Target, a DUF4194 domain-containing protein from Psychrobacter (possibly a single domain of it): MSSYFSKVTLKLLAGEIIDEVTAKPLMDWLNSDNNWQDVCDYLAKIERQPLFTKDKSGVYLGFLDVDQKEHNRIIRQRFEQLGLKLYPLILWLRLSRSCMSMSRPLLAGDLLKEADLLNSIEDSKQLQHQLDEIITKLGRTSKEPKKQITSLLDYLQSEGFLHPVGSTGAVYKATAKWSLLYDQLEYINKYQVIVVEEEVQSALDFDSQAESSPLLTQ

Starting binder, a 94-residue minibinder: SELEEAVERILEKVAEYIEMFDKDREELRRIGQEIVEMGTELFRRFDIDEALDLLLARVEERFGGSISSRIKDRLFQILNSTFIVYYDEKARRQ

This is the structural model for those sequences.
Amino acid sequence: MSSYFSKVTLKLLAGEIIDEVTAKPLMDWLNSDNNWQDVCDYLAKIERQPLFTKDKSGVYLGFLDVDQKEHNRIIRQRFEQLGLKLYPLILWLRLSRSCMSMSRPLLAGDLLKEADLLNSIEDSKQLQHQLDEIITKLGRTSKEPKKQITSLLDYLQSEGFLHPVGSTGAVYKATAKWSLLYDQLEYINKYQVIVVEEEVQSALDFDSQAESSPLLTQ
Amino acid sequence: SELEEAVERILEKVAEYIEMFDKDREELRRIGQEIVEMGTELFRRFDIDEALDLLLARVEERFGGSISSRIKDRLFQILNSTFIVYYDEKARRQ
């Protein structure tokens, strides 16, 4: 049986976020100062560290020294790849706010029910147009609102933003990946990191041999 | 209206952003930061849904036919992410 230390470090190195929604025992284990420090000491040997999201809802892998040229390049590459899918995620956050009359964006633990979305969207041509725009930006072709909603929720689940609850009811909980996204958006806005995709591709072609794994989140 | 005047001032910066898009990376970054700052102030002063919807509509109306989808997507990314960041920060202050 793998120790909690092993499970935590392997999940972080795989680029996953640890939170109470998807991995409550591991998240609880990390709340111990000794356990946290053990993970810090281990990851520091490979120039990494565990970091909390700003709201402390999730733990993810960061670099110890973001100013290193090699680490800075990887971080920029990650933000550029995020930028390719950022627009549909933002449109989704606006749509879900409208559908569910939210006073704040989705946070870890929030319940999301497919039926509630469908009920709101079926009654509104404006929301149907917003949903169609999201689906088009995701490269999907369905035109039926129910299929569009299912496709969108499947996408968000596959990307780690939603965690299914129950067996078949199409009910989800939001994960802490939303909080990480909000932290990333704040950084992108402050520094205007994502400018031109062609420049990113040129940098990737030259430096891709130095990158150890595209699955490591940084 | 005050909202329409504030939106118009942001559109002037959007025009500068479009002009610099493939020309000067440092200047483009500075203009983008200024758009974020002006958008944040807009959302502080006015109803955030009304303000964002008007702003996006005016960007599309004025520039949508004359700019590439890449430039338009980047502008919408900036404006929508400014909305989300403000919305998130406002909720935390409650």

The site is largely helical. It combines hydrophobic target residues (Tyr87, Ile90, Leu93, Tyr182, Leu185) with basic Arg94 and Arg97, and is flanked by loops around Pro105 and Ile194. The binder engages it through helices 2, 3 and 4. All structures and binding effects described here are computed, not measured. Each step mutates the template, the best binder so far.

## Step 1

R70E/R74L/T82L is predicted to be strongly detrimental to binding. In the template's helix 4, Arg74 rests against target Ile194, while Arg70 and Thr82 only graze the target. The variant cannot be placed reliably, so the contacts offer no explanation.

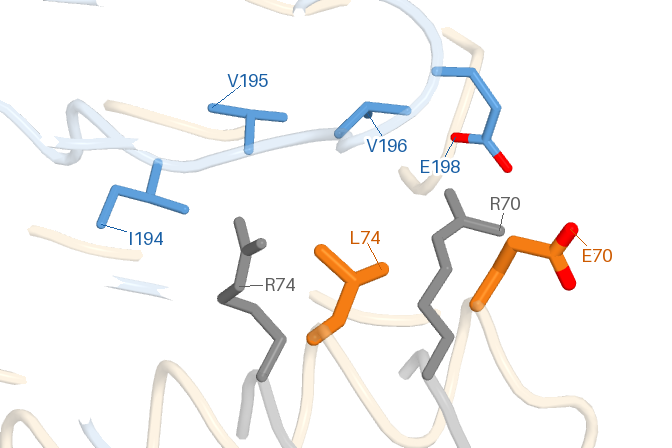
R74L and R70E overlaid on the template pose near target Ile194 and Val196, with old side chains gray, new ones orange and target residues blue. Only one of the repeated predictions is pictured each time, with dashes for its possible hydrogen bonds; the discussion ignores those that don't recur across predictions.

## Step 2

Relative to the template, R70Y/I84L is predicted to bind worse. Binder Tyr70 makes no lasting contact, and Leu84 meets the same target residues as the isoleucine did: Leu93, Tyr182 and Leu185. Different branching may fit this hydrophobic patch less well, but the contacts do not settle the cause.

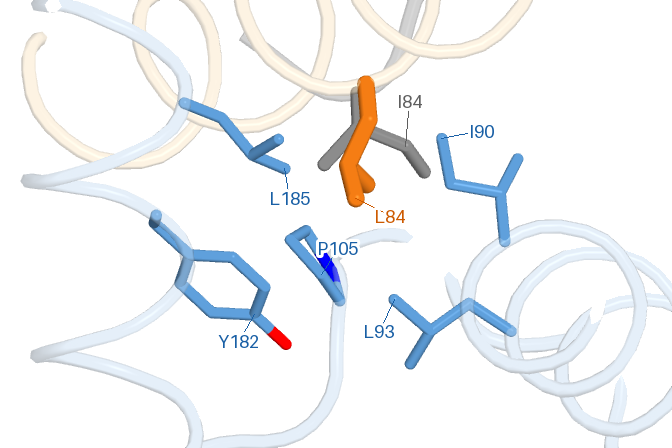
I84L beside target Leu93, Tyr182 and Leu185.

## Step 3

For R74M/V85H, the predicted change is a large decrease in binding. The mutations replace side chains lying against target Ile194 and Leu185, respectively. A polar imidazole may suit Leu185 less than valine does, although no dependable pose emerges to test this.

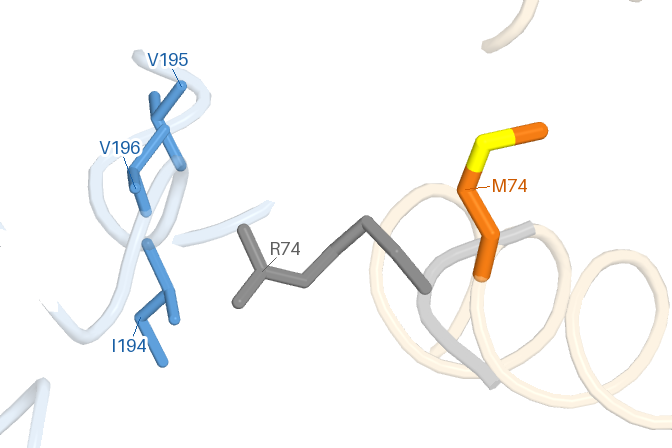
R74M overlaid on the template pose near target Ile194, Val195 and Val196.

## Step 4

The R29K/N80D/R92Q variant is modelled to bind more weakly than the template. Binder Asp80 stays against target Ile90 and adds a salt bridge to Arg94, while Gln92 removes a like-charge pairing with target Lys54. However, Lys29 in helix 2 loses target Tyr191, and binder Ile48, Arg74 and Phe83 also lose packing. These losses may outweigh the improved charge matching.

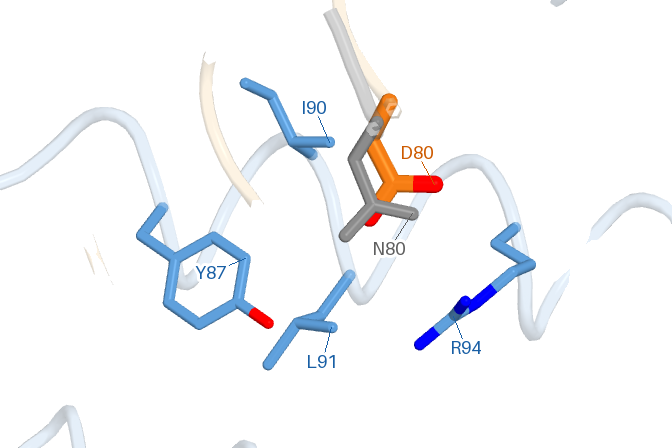
N80D near target Ile90 and Arg94.

## Step 5

With Q77Y/N80H, the binder is expected to outbind the template. In helix 4, Gln77 only brushes the target, whereas Tyr77 packs against target Leu86 and Val196 and hydrogen-bonds to the Gly83 backbone. Binder His80 retains the contact with target Ile90. A ring that covers hydrophobic surface while anchoring its hydroxyl plausibly helps, though neither mutation is tested alone. The variant becomes the template.

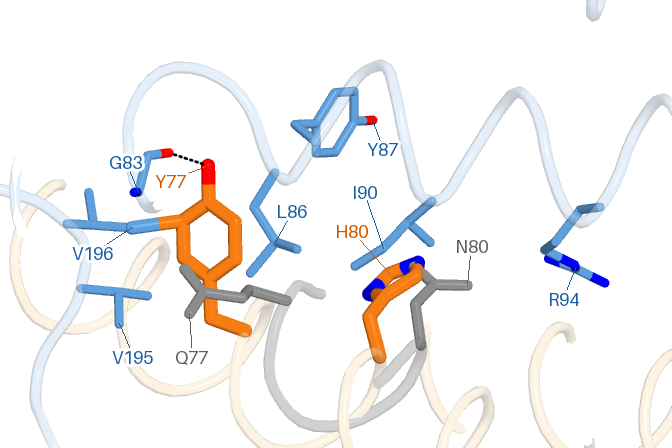
Q77Y and N80H near target Gly83, Leu86, Ile90 and Val196.

## Step 6

R25Y/D49G is predicted to impair binding severely. Binder Tyr25 scarcely reaches the target, and Gly49 gives up the aspartate's salt bridges to target Arg94 and Arg97. The pose shifts, and new salt bridges elsewhere apparently fail to compensate. Glycine may also destabilize helix 3.

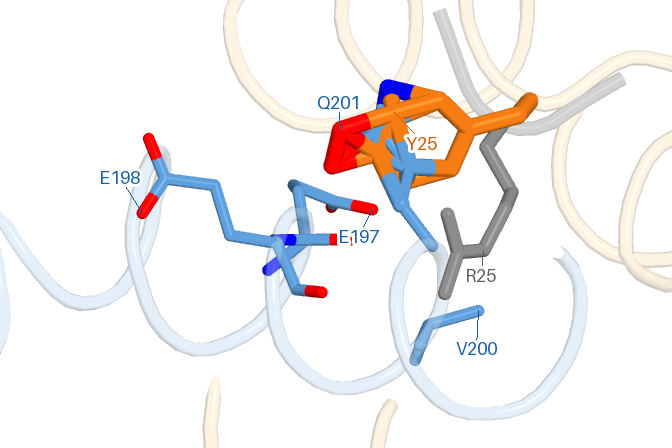
R25Y near target Glu197 and Val200, with the template overlaid on the new pose.

## Step 7

Relative to the template, F21Y/L52V is modelled to bind far worse. Neither ring at binder position 21, in helix 1, holds a steady contact. Val52 still meets target Arg94, but nearby binder Ile48 loses target Arg97, and Asp49 loses its bridge to Arg94. The shorter, β-branched valine may seat helix 3 less well.

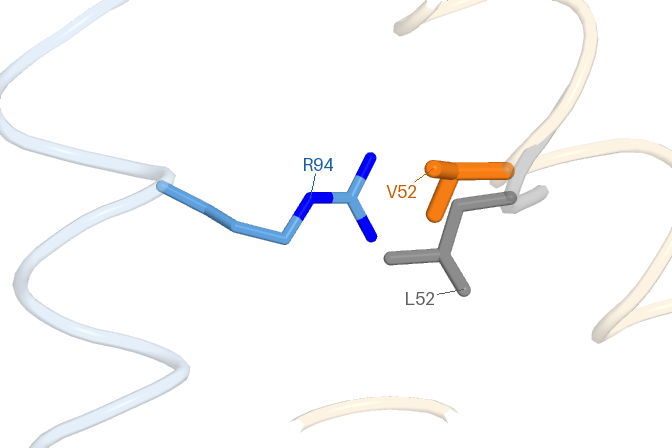
L52V beside target Arg94.

## Step 8

For I48P/D73L/F76M, computed binding falls sharply. Binder Leu73 gains contacts with target Tyr87 and Glu197, and Met76 keeps the phenylalanine's contact with that tyrosine. Pro48, however, loses target Arg97 and may distort helix 3. The binder's own Tyr87 also detaches from target Arg104.

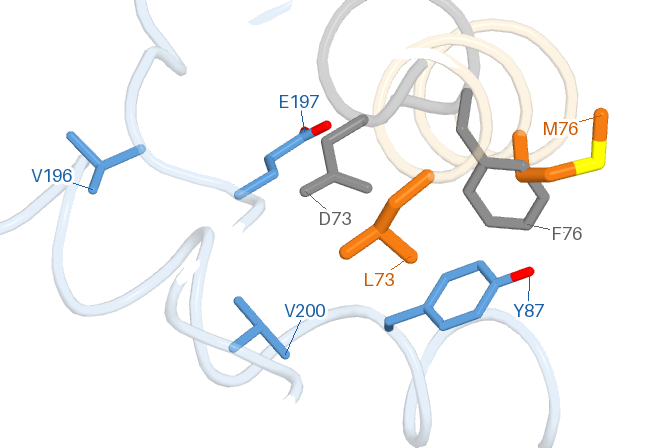
D73L and F76M near target Tyr87 and Glu197.

## Step 9

The D49T/Y87K variant is predicted to bind much more weakly. Binder Thr49 forfeits both arginine salt bridges. Binder Tyr87 had packed against target Arg97, Arg104 and Pro105 and hydrogen-bonded to the Arg104 backbone, but lysine only skims them, and the pose moves. Removing an acid and adding a base probably both disfavor this positive surface.

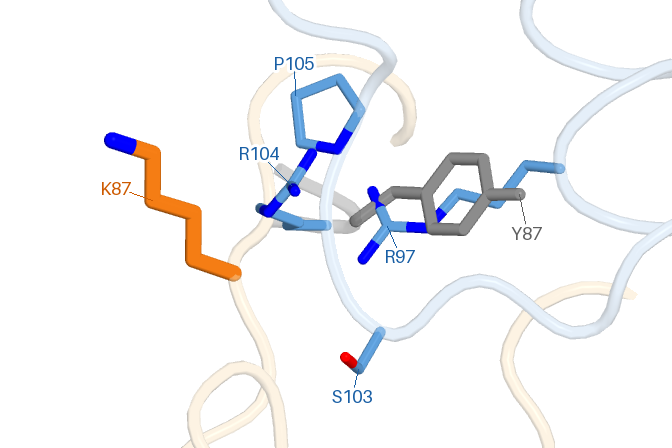
Y87K near target Arg97, Arg104 and Pro105, with the template overlaid on the new pose.

## Step 10

With D22E/I48T/F76P, the binder is expected to fall far short of the template, and it has no credible pose. Binder loop residue Asp22 had no stable contact, whereas Ile48 lay against target Arg97 and Phe76 against target Tyr87. Proline removes an aromatic contact and a backbone hydrogen-bond donor, so disruption of helix 4 is a plausible cause.

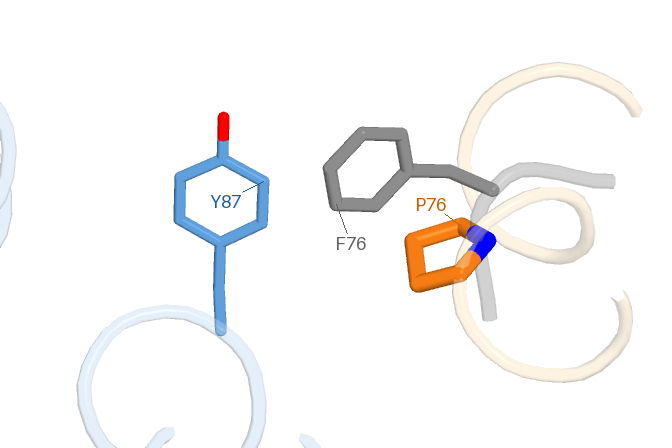
F76P overlaid on the template pose beside target Tyr87.

## Step 11

D49N/D88E is predicted to be highly detrimental to binding. Binder Asn49 keeps the aspartate's shape but lacks the charge that paired with target Arg94 and Arg97. Glu88 lengthens a side chain lying against target Pro105 and Tyr182. Without a reliable pose, either could be responsible.

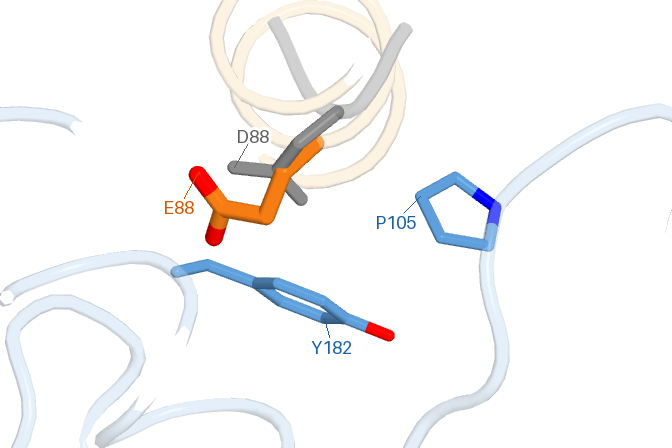
D88E near target Pro105 and Tyr182.

## Step 12

Relative to the template, G32S/L52R/Y87L is expected to bind worse. Binder Ser32, in helix 2, makes only glancing contacts. Leu87 retains target Arg97 and Pro105 but loses Arg104. Binder Arg52 trades packing against target Arg94 for a position near Arg97, and the Asp49 bridge to Arg94 disappears, suggesting a cost from charge repulsion.

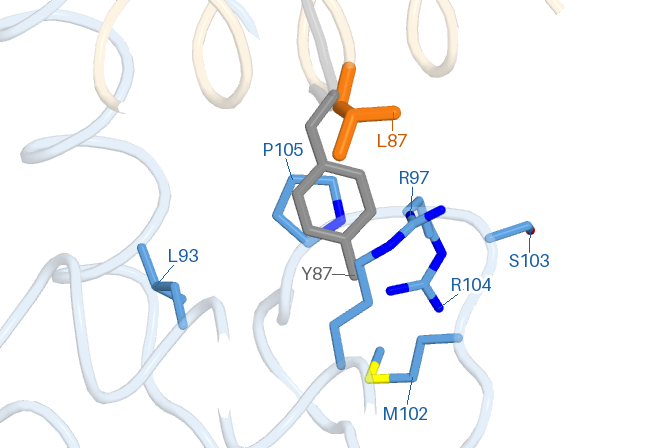
Y87L near target Arg97, Arg104 and Pro105.

## Step 13

For V85Y/Y87F, the prediction is a large decrease in binding. Binder Phe87 keeps the tyrosine's packing but not its hydrogen bond. Tyr85 leaves target Leu185 and lies against Glu186 and Asn189, while binder Ile84 and Asp88 both lose target Tyr182. The bulkier residue at 85 may pry this part of helix 4 away.

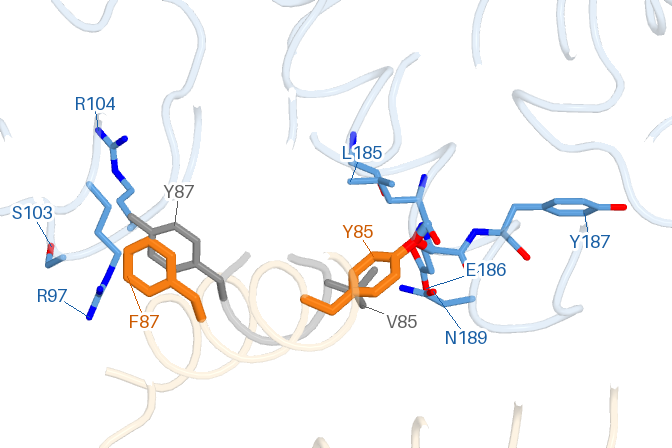
Y87F and V85Y near target Arg97, Arg104, Leu185, Glu186 and Asn189.

## Step 14

The I71Q/K72R/R74Y variant is modelled to bind more tightly. Binder position 71 remains out of contact, while Arg72 forms a salt bridge to target Glu133 that lysine did not. Tyr74 extends the arginine's contact with target Ile194 to Leu84, Val195 and Val196. A broad ring may suit this patch better than the leucine or methionine tried earlier, although the new bridge could also account for the gain. The variant becomes the template.

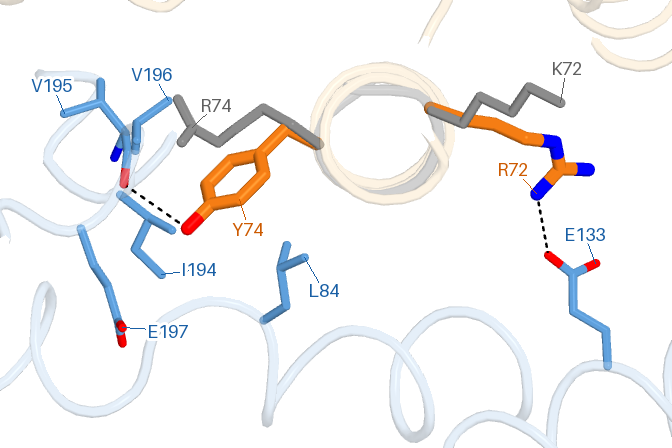
R74Y and K72R near target Leu84, Glu133 and Ile194 to Val196, with the previous template overlaid on the new pose.

## Step 15

With Q33R/Y87L, the binder is expected to outbind the template by a wide margin. In helix 2, Arg33 replaces a hydrogen bond to the target Lys190 backbone with packing against that residue, and retains Gln192. Binder Leu87 keeps target Arg97 and Pro105 but gives up the tyrosine's hydrogen bonds. Elsewhere, binder Arg92 gains a salt bridge to target Glu186. These contacts do not readily explain so large a gain. Y87L also appears in step 12, so its effect may depend on the accompanying mutations or the template. Both mutations are kept.

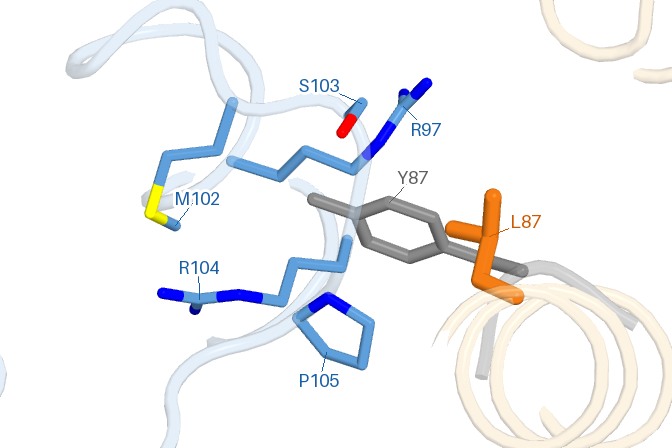
Y87L beside target Arg97, Ser103, Arg104 and Pro105.

## Final design

The best design carries Q33R/I71Q/K72R/R74Y/Q77Y/N80H/Y87L. It has a confidently modelled interface and is predicted to bind far better than the starting binder.

Final sequence: SELEEAVERILEKVAEYIEMFDKDREELRRIGREIVEMGTELFRRFDIDEALDLLLARVEERFGGSISSRQRDYLFYILHSTFIVYLDEKARRQ

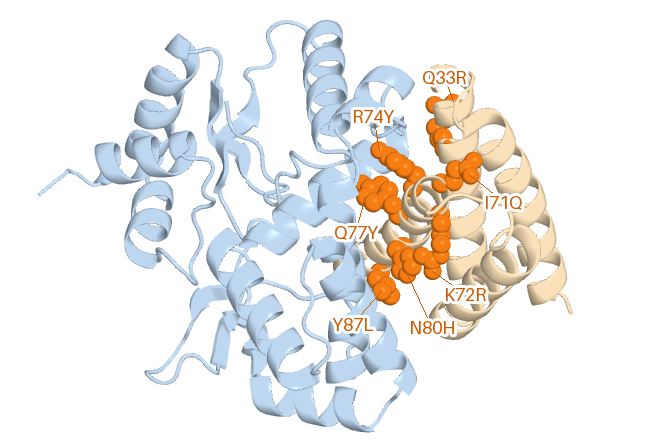
The final complex, with the target pale blue, the binder pale orange and side chains that differ from the start as orange spheres.

The predictions favor a binder that lays helix 4 along the target's hydrophobic surface, with tyrosines at 74 and 77 covering target Leu84, Ile90 and Ile194 to Val196. Binder Phe76 meets target Tyr87, His80 hydrogen-bonds to target Arg94, and Ser81 to target Asn189. Compact aliphatic residues at 84, 85 and 87 suit target Leu93, Leu185 and Pro105, respectively.

Around this core, the models favor complementary charge. Binder Asp49 and Asp53 pair with target Arg97 and Arg94, supported by binder Leu52. Binder Arg72 and Asp73 pair with target Glu133 and Lys137, and binder Arg25 and Arg29 with target Glu80.

The predictions argue against removing the acid at 49, placing positive charge at 52 or 87, enlarging Val85 and introducing helical prolines. Because every step combines mutations, these preferences for individual positions remain inferences.